# Mutating a minibinder against a bacterial thioesterase domain

A tyrosine on a β-strand is the landmark of this site on a bacterial thioesterase domain-containing protein. Three hydrophobic side chains of the 93-residue starting minibinder gather around it.

Target sequence: MHVCTTRVRYAETDQGGVAYHANYLNWFEVGRTDMLRTLGHPYARIERDLDILLTVTEAHLSYRSPALYDELLRIETRITEMRKVRFRVAARIVRAEDEGLLCDGSVWLASVTRDGRPIPLPESLAGVLSAELQSEEGKTGTEAVVTG

Starting binder: SRRRVEVEFRNPSGGQIVRLEFEQDVPPPFRVEVENLGPGYARVVIRLPDSDRPVVFEPPEPNSGLGFLPLSADDSLTVTVTVDGERRTYEIR

Predicted starting complex, target first:
């Protein structure tokens, strides 16, 4: 599981200090791009060096509670599924102060050419995504101890 | 308890589906407005009878490398809004 933080900005809120719903998708993007960067794949390099785009083909978000101006948000991101052409990323957005769940959901991302044609995830990227999927950061245990 | 609201944006030519859902009080009578903002871009506004704060949904901006693929001017967008199981579909062109 990958964790990063962001603080709710004025530009992200209405006049009552409540974050617009569209921001949760953007915060999901912050989380997954930060995760990819930590895995050695800053998104700009994915596009430039692997000659693909990662595009959202499916998104499901559940809005639980509003985020307010100047709140510190924890973005929790994990890989949940892998396919040949696409992978699923789950995220939770939590208010750091009280651990309140504000939003959770998932996004399917597909590997496509610049003209939009689906192609298999490049091996170097698929390798790090598969390793992240098999990792259980919420556990304290060693993977070698688990026997089914 | 809160009612489930689902908004689905479907772009047939791009193969994209975005389904957003939230739990919020959406008492009748409520009004659903779907605004055409251009190719591949629509806003859903749900106006509530006793609130001046509408519920607004929109997909990420087109042309972001991490969002939806851009639509051509000839593409259609299907928007489906479901409130407490009652479903309505809008075609945006």

Every structure and binding outcome here is computed, not measured.

The binder's second strand pairs with target T57, A59, L61 and that tyrosine, Y63, through backbone hydrogen bonds. Binder L20, F22 and F57 pack against target Y63, while a loop carrying binder L66 and G67 reaches target E29, R32 and V56.

Each candidate carries mutations in the binder and is compared with the template, the best design so far, initially the starting binder.

## E58Y/P60Q

What do the loop mutations E58Y/P60Q do?

Prediction: The candidate is predicted to bind far worse. In the template, P60 rests on target L25 and E58 grazes target A22. Glutamine may sacrifice both proline's rigidity and its nonpolar contact, but there is no reliable pose to confirm this.

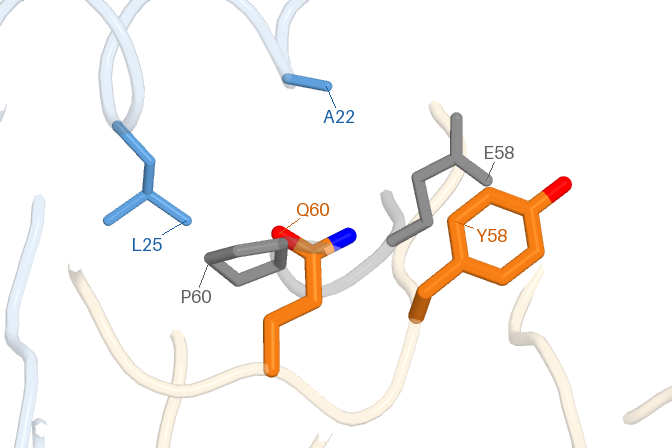
E58Y/P60Q laid onto the template's pose, with old side chains gray, new ones orange, and target A22 and L25 blue. Throughout, dashed lines are the polar contacts of just the one model drawn; some don't hold up in repeat predictions, and the text doesn't count them.

## L20I/F22L/G65D

How does L20I/F22L/G65D fare?

Prediction: It ranks lower and cannot be placed confidently. The template's L20 and F22 both contact target Y63, so reshaping them may loosen that packing. Alternatively, aspartate may be unwelcome at loop position 65, where glycine has no stable contact.

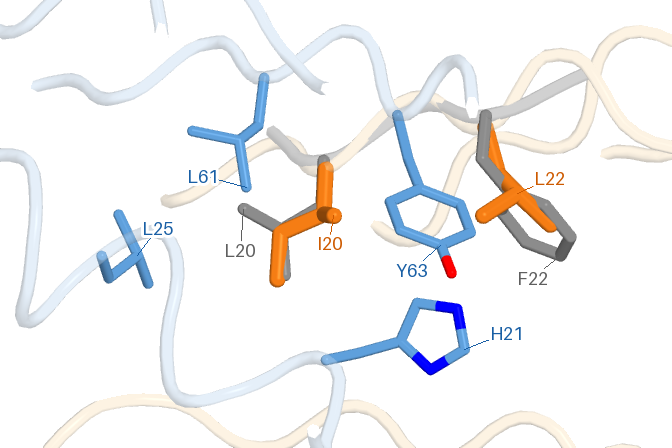
L20I/F22L beside target H21, L25, L61 and Y63.

## V18R/F22Y/V56I

What follows from the strand mutations V18R/F22Y/V56I?

Prediction: Predicted binding is greatly reduced, with no dependable pose. Arginine puts a long, charged side chain where V18 meets the small target A59, and tyrosine adds a hydroxyl to the ring contacting target Y63. Either could disturb nonpolar packing. Binder V56 only brushes target H21 beforehand.

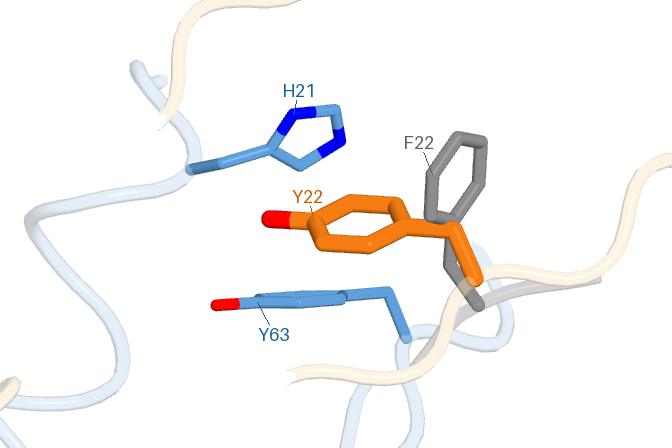
F22Y laid onto the template's pose near target H21 and Y63.

## E23H/R53K/F57Y

Does E23H/R53K/F57Y change the ranking?

Prediction: Predicted binding is essentially unchanged, and the template stays. Binder H23 gains backbone pairing with target Y63, but K53 loses arginine's salt bridge to target D14 and its packing on target V18. Binder Y57 also gives up packing on target Y63. Gains and losses may offset each other.

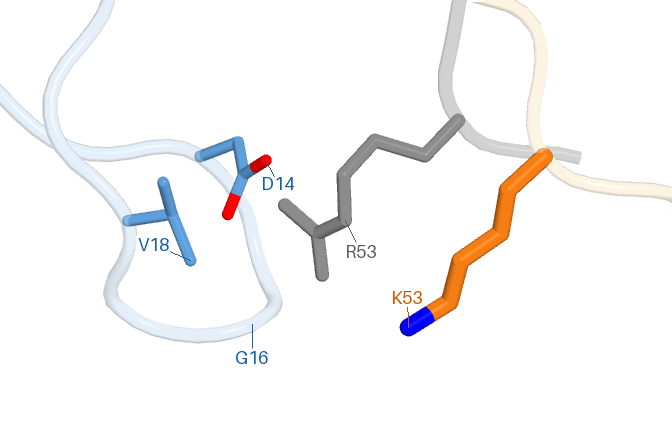
R53K with target D14, G16 and V18.

## F22H/P60K/L66M

Where does F22H/P60K/L66M rank?

Prediction: It ranks far lower, and its placement is uncertain. In the template, F22 contacts target Y63, P60 target L25, and L66 target E29, R32 and Y43. Making the first two polar plausibly costs hydrophobic packing, though methionine may share the blame.

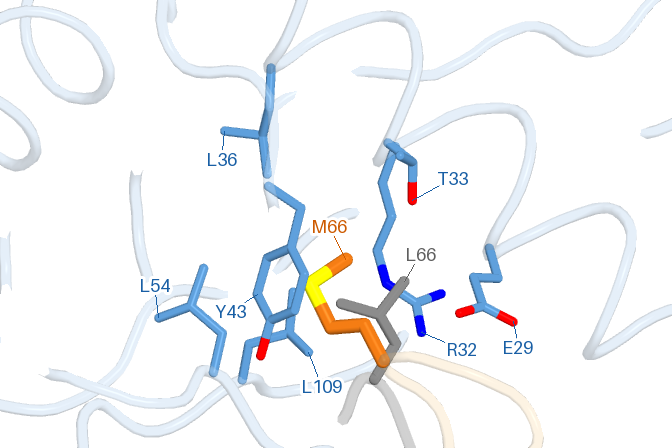
L66M among target residues including E29, R32 and Y43.

## I17L/F22M/S51D

What is the effect of I17L/F22M/S51D?

Prediction: This candidate is predicted to bind better and becomes the template. Binder M22 keeps the contact with target Y63 and adds target H21, perhaps because its flexible chain fits where a rigid ring cannot. L17 preserves backbone pairing with target T57 and A59, while loop position 51 still has no steady partner. Elsewhere, packing on target V18 and Y43 is lost. No single mutation can be credited.

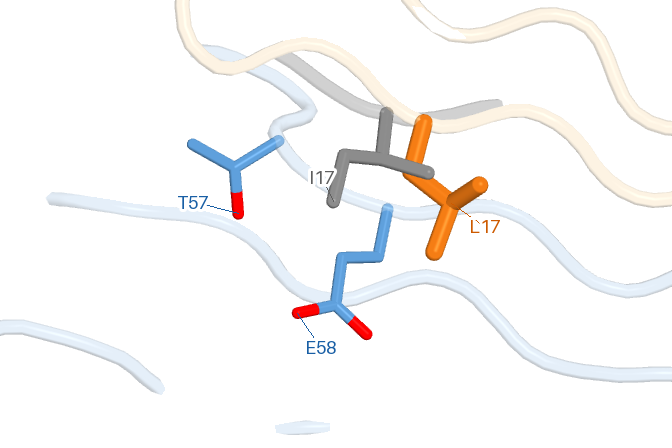
I17L next to target T57 and E58.

## M22F/V55I/R87T

How does M22F/V55I/R87T compare?

Prediction: The calculation disfavors it. Phenylalanine at 22 contacts target L61 and Y63 but loses methionine's packing on target H21. Binder positions 55 and 87 have no stable target contact before or after, which points to position 22 without excluding effects within the binder.

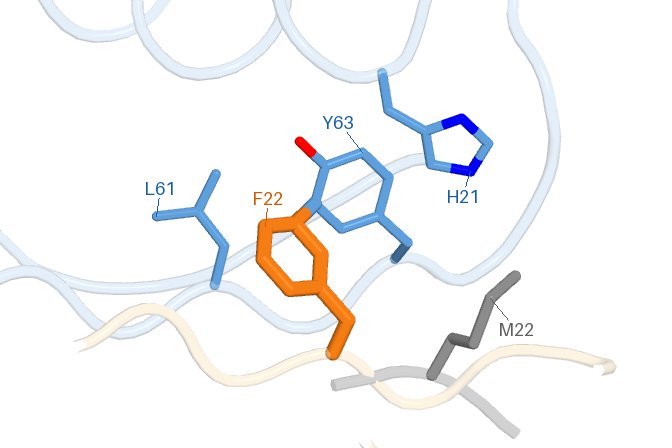
M22F with target H21, L61 and Y63.

## L17T/M22F/E58R

What happens with L17T/M22F/E58R?

Prediction: These mutations are predicted to weaken binding. Binder T17 loses backbone pairing with target T57 and A59, F22 again lacks packing on target H21, and E21 lets go of target S62. R58, like the glutamate before it, only skims target A22. A less secure second strand is a plausible cause.

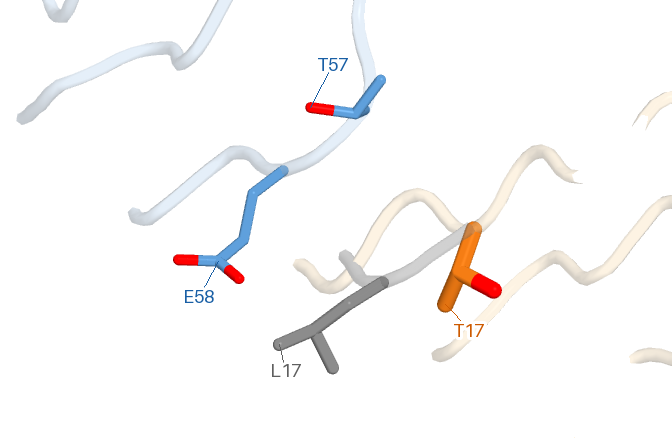
L17T alongside target T57 and E58.

## Q16L/L66F

Does Q16L/L66F help or hurt?

Prediction: It is predicted to bind worse. Binder L66 lies against target L25 and E29, whereas F66 contacts target E29, R32, Y43 and L109. Position 16 makes only glancing contact either way. The pose shifts, and binder L17 and V18 lose their hold on target T57 and A59, respectively. Accommodating the ring may come at the strand's expense.

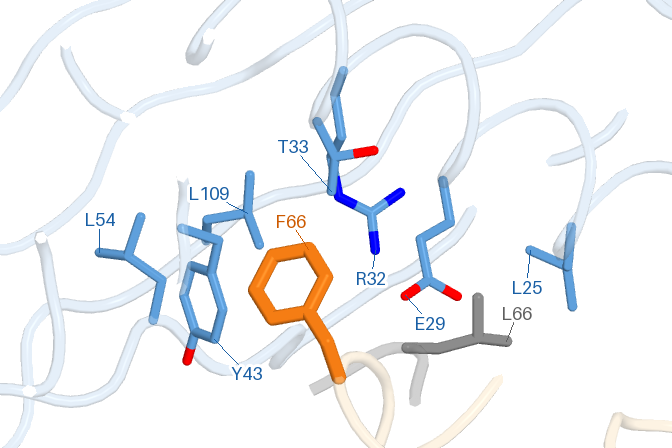
L66F amid target residues including E29, R32, Y43 and L109.

## F57K/G67L

How does the calculation treat F57K/G67L?

Prediction: It is strongly disfavored, and no trustworthy pose emerges. Lysine replaces a ring that packs against target Y63. G67 makes backbone hydrogen bonds with target T55 and V56, a close approach that probably leaves little room for a side chain.

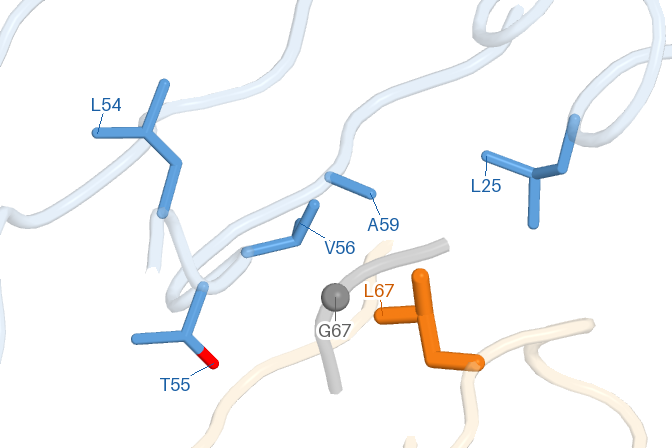
G67L laid onto the template's pose near target L54, T55 and V56.

## R2A/M22V/R53Q

What does R2A/M22V/R53Q do to the ranking?

Prediction: The candidate ranks far lower and lacks a reliable pose. Short, branched valine may be unable to span target H21 and Y63 as M22 does. In this template, R53 only grazes the target loop around D14 and R2 has no steady contact, though neither mutation can be cleared.

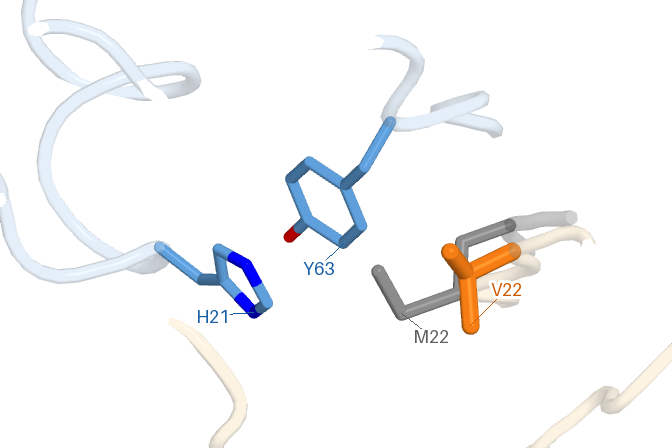
M22V beside target H21 and Y63.

## E23M/R53Y/G67A

What comes of E23M/R53Y/G67A?

Prediction: Predicted binding is sharply reduced, leaving the pose unresolved. Binder E23 and R53 touch the target only lightly, so suspicion falls on G67 and its backbone bonds to target T55 and V56. Even a methyl group could crowd this spot or restrict the loop's shape.

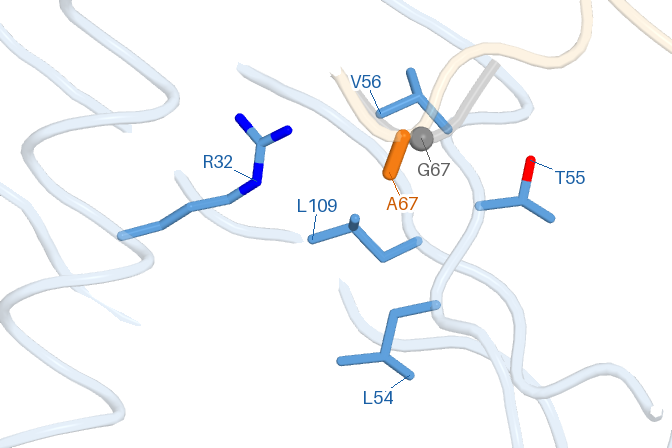
G67A with target residues including R32, T55 and V56.

## G14T/L69P

How do the loop mutations G14T/L69P fare?

Prediction: They are predicted to strengthen binding and are carried forward. Position 14 has no stable contact before or after, and P69 touches target T55 less than leucine does. The contacts do not explain the gain, although proline might stiffen the loop.

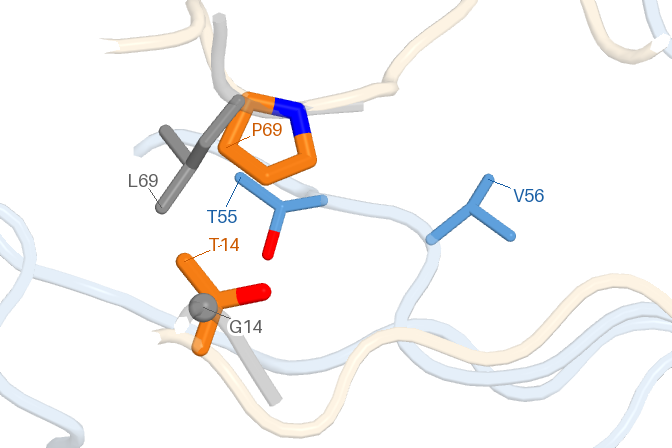
G14T/L69P shown with target T55 and V56.

## L20A/G65S/L71P

Where does L20A/G65S/L71P land?

Prediction: Predicted binding is improved, making this the template. Whereas G65 merely brushes target E29, S65 hydrogen-bonds to target N26 and E29. A small hydroxyl side chain seems well suited to this polar helix surface. Binder A20 keeps contact with target Y63 but loses L61, and position 71 remains without a steady partner. Serine is the likeliest contributor, though it is not tested alone.

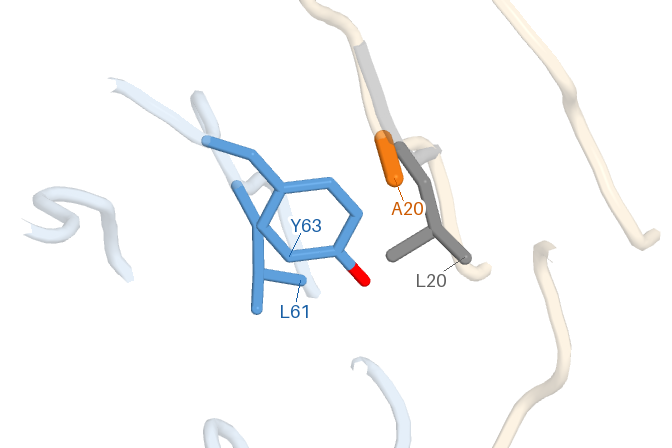
L20A next to target L61 and Y63.

## E21L/F57W/F68M

What is the outcome of E21L/F57W/F68M?

Prediction: It is predicted to bind much worse. Binder L21 retains backbone pairing but loses glutamate's hydrogen bond and packing with target S62. W57 contacts target H21 instead of Y63, possibly displacing binder M22, which loses that histidine. M68 preserves packing on target V56. Binder S65 also loses its bond to target E29, and a new contact between P60 and target A22 apparently cannot compensate.

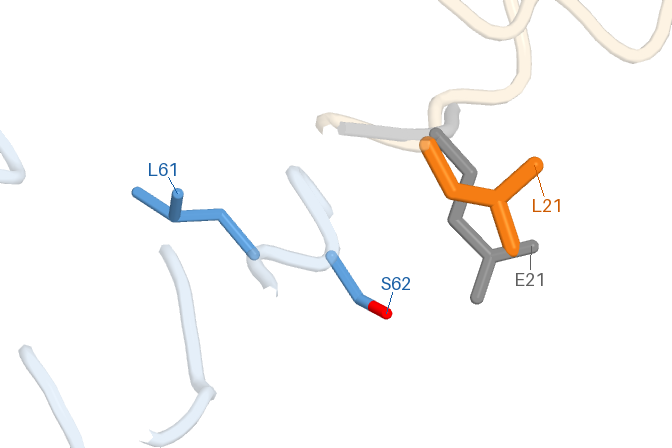
E21L beside target L61 and S62.

## L17V/P60F/S64Y

How does L17V/P60F/S64Y compare with the template?

Prediction: It ranks lower. V17 maintains the strand pairing, but neither new aromatic ring finds a steady partner. Target L25 loses binder P60 and meets F68 instead, while S65 loses its bond to target E29. Removing proline may let the loop rearrange.

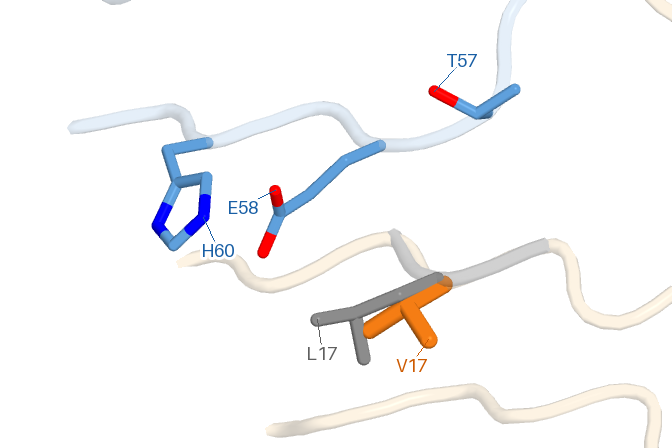
L17V with target T57, E58 and H60.

## A20L/L66N

What difference does A20L/L66N make?

Prediction: It ranks about level, so the template is kept. Binder L20 regains target L61. N66 keeps leucine's contacts and adds side-chain hydrogen bonds to target E29 and R32, while S65 loses its bond to target N26. This partly charged patch appears to accept an amide of roughly leucine's size.

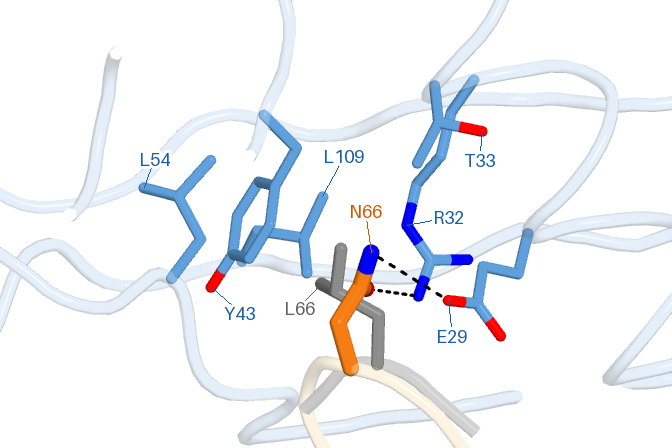
L66N among target residues including E29, R32 and Y43.

## R19L/E21P/L66F

What results from R19L/E21P/L66F?

Prediction: The mutations are predicted to weaken binding greatly, with no convincing pose. In the template, R19 and E21 pair with the target backbone and hydrogen-bond to target H60 and S62, respectively. Leucine's side chain cannot hydrogen-bond, and proline lacks the backbone NH needed for full pairing, so the strand probably suffers. F66 may also crowd the patch around target E29 and Y43.

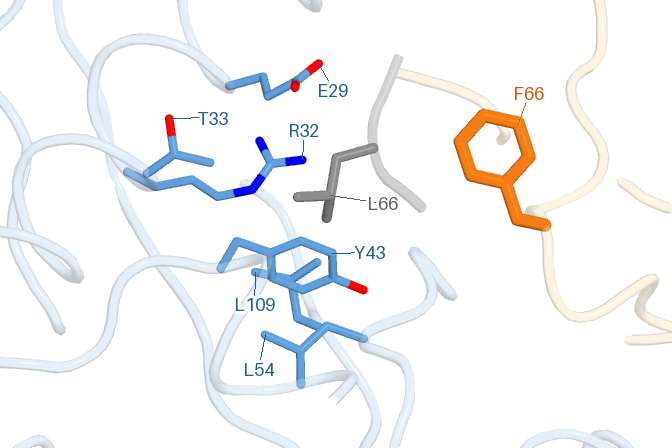
L66F laid onto the template's pose near target E29, R32 and Y43.

## G14T/I17L/L20A/F22M/S51D/G65S/L69P/L71P

The best design combines I17L/F22M/S51D, G14T/L69P and L20A/G65S/L71P. It is predicted to bind far better than the starting binder, with a confidently modelled interface.

Final binder: SRRRVEVEFRNPSTGQLVRAEMEQDVPPPFRVEVENLGPGYARVVIRLPDDDRPVVFEPPEPNSSLGFPPPSADDSLTVTVTVDGERRTYEIR

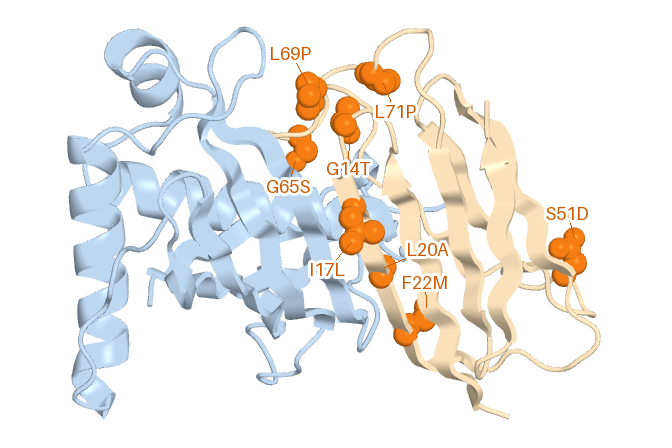
The final complex, with the target pale blue, the binder pale orange and side chains that differ from the start as orange spheres.

## What this target wants

Because mutations come in groups, preferences at single positions are inferences. The predictions favor an unbroken binder strand whose positions 17, 19 and 21 pair with target T57, A59, L61 and Y63. Along it, they favor an aliphatic residue at 17, a small hydrophobic one at 18, and polar R19 and E21 facing target H60 and S62. Around target Y63, they favor alanine or leucine at binder position 20, phenylalanine at 57, and methionine at 22, which also reaches target H21.

In the binder's loop, the predictions favor P60 against target L25, S65 bonding to target N26 and E29, and medium-sized leucine or asparagine at 66. Binder G67 and F68 complete the interface at target V56.

The disfavored candidates suggest avoiding proline in the pairing strand, any side chain at 67, an aromatic ring at 66, replacement of P60, and positive charge at the hydrophobic positions 18 and 57.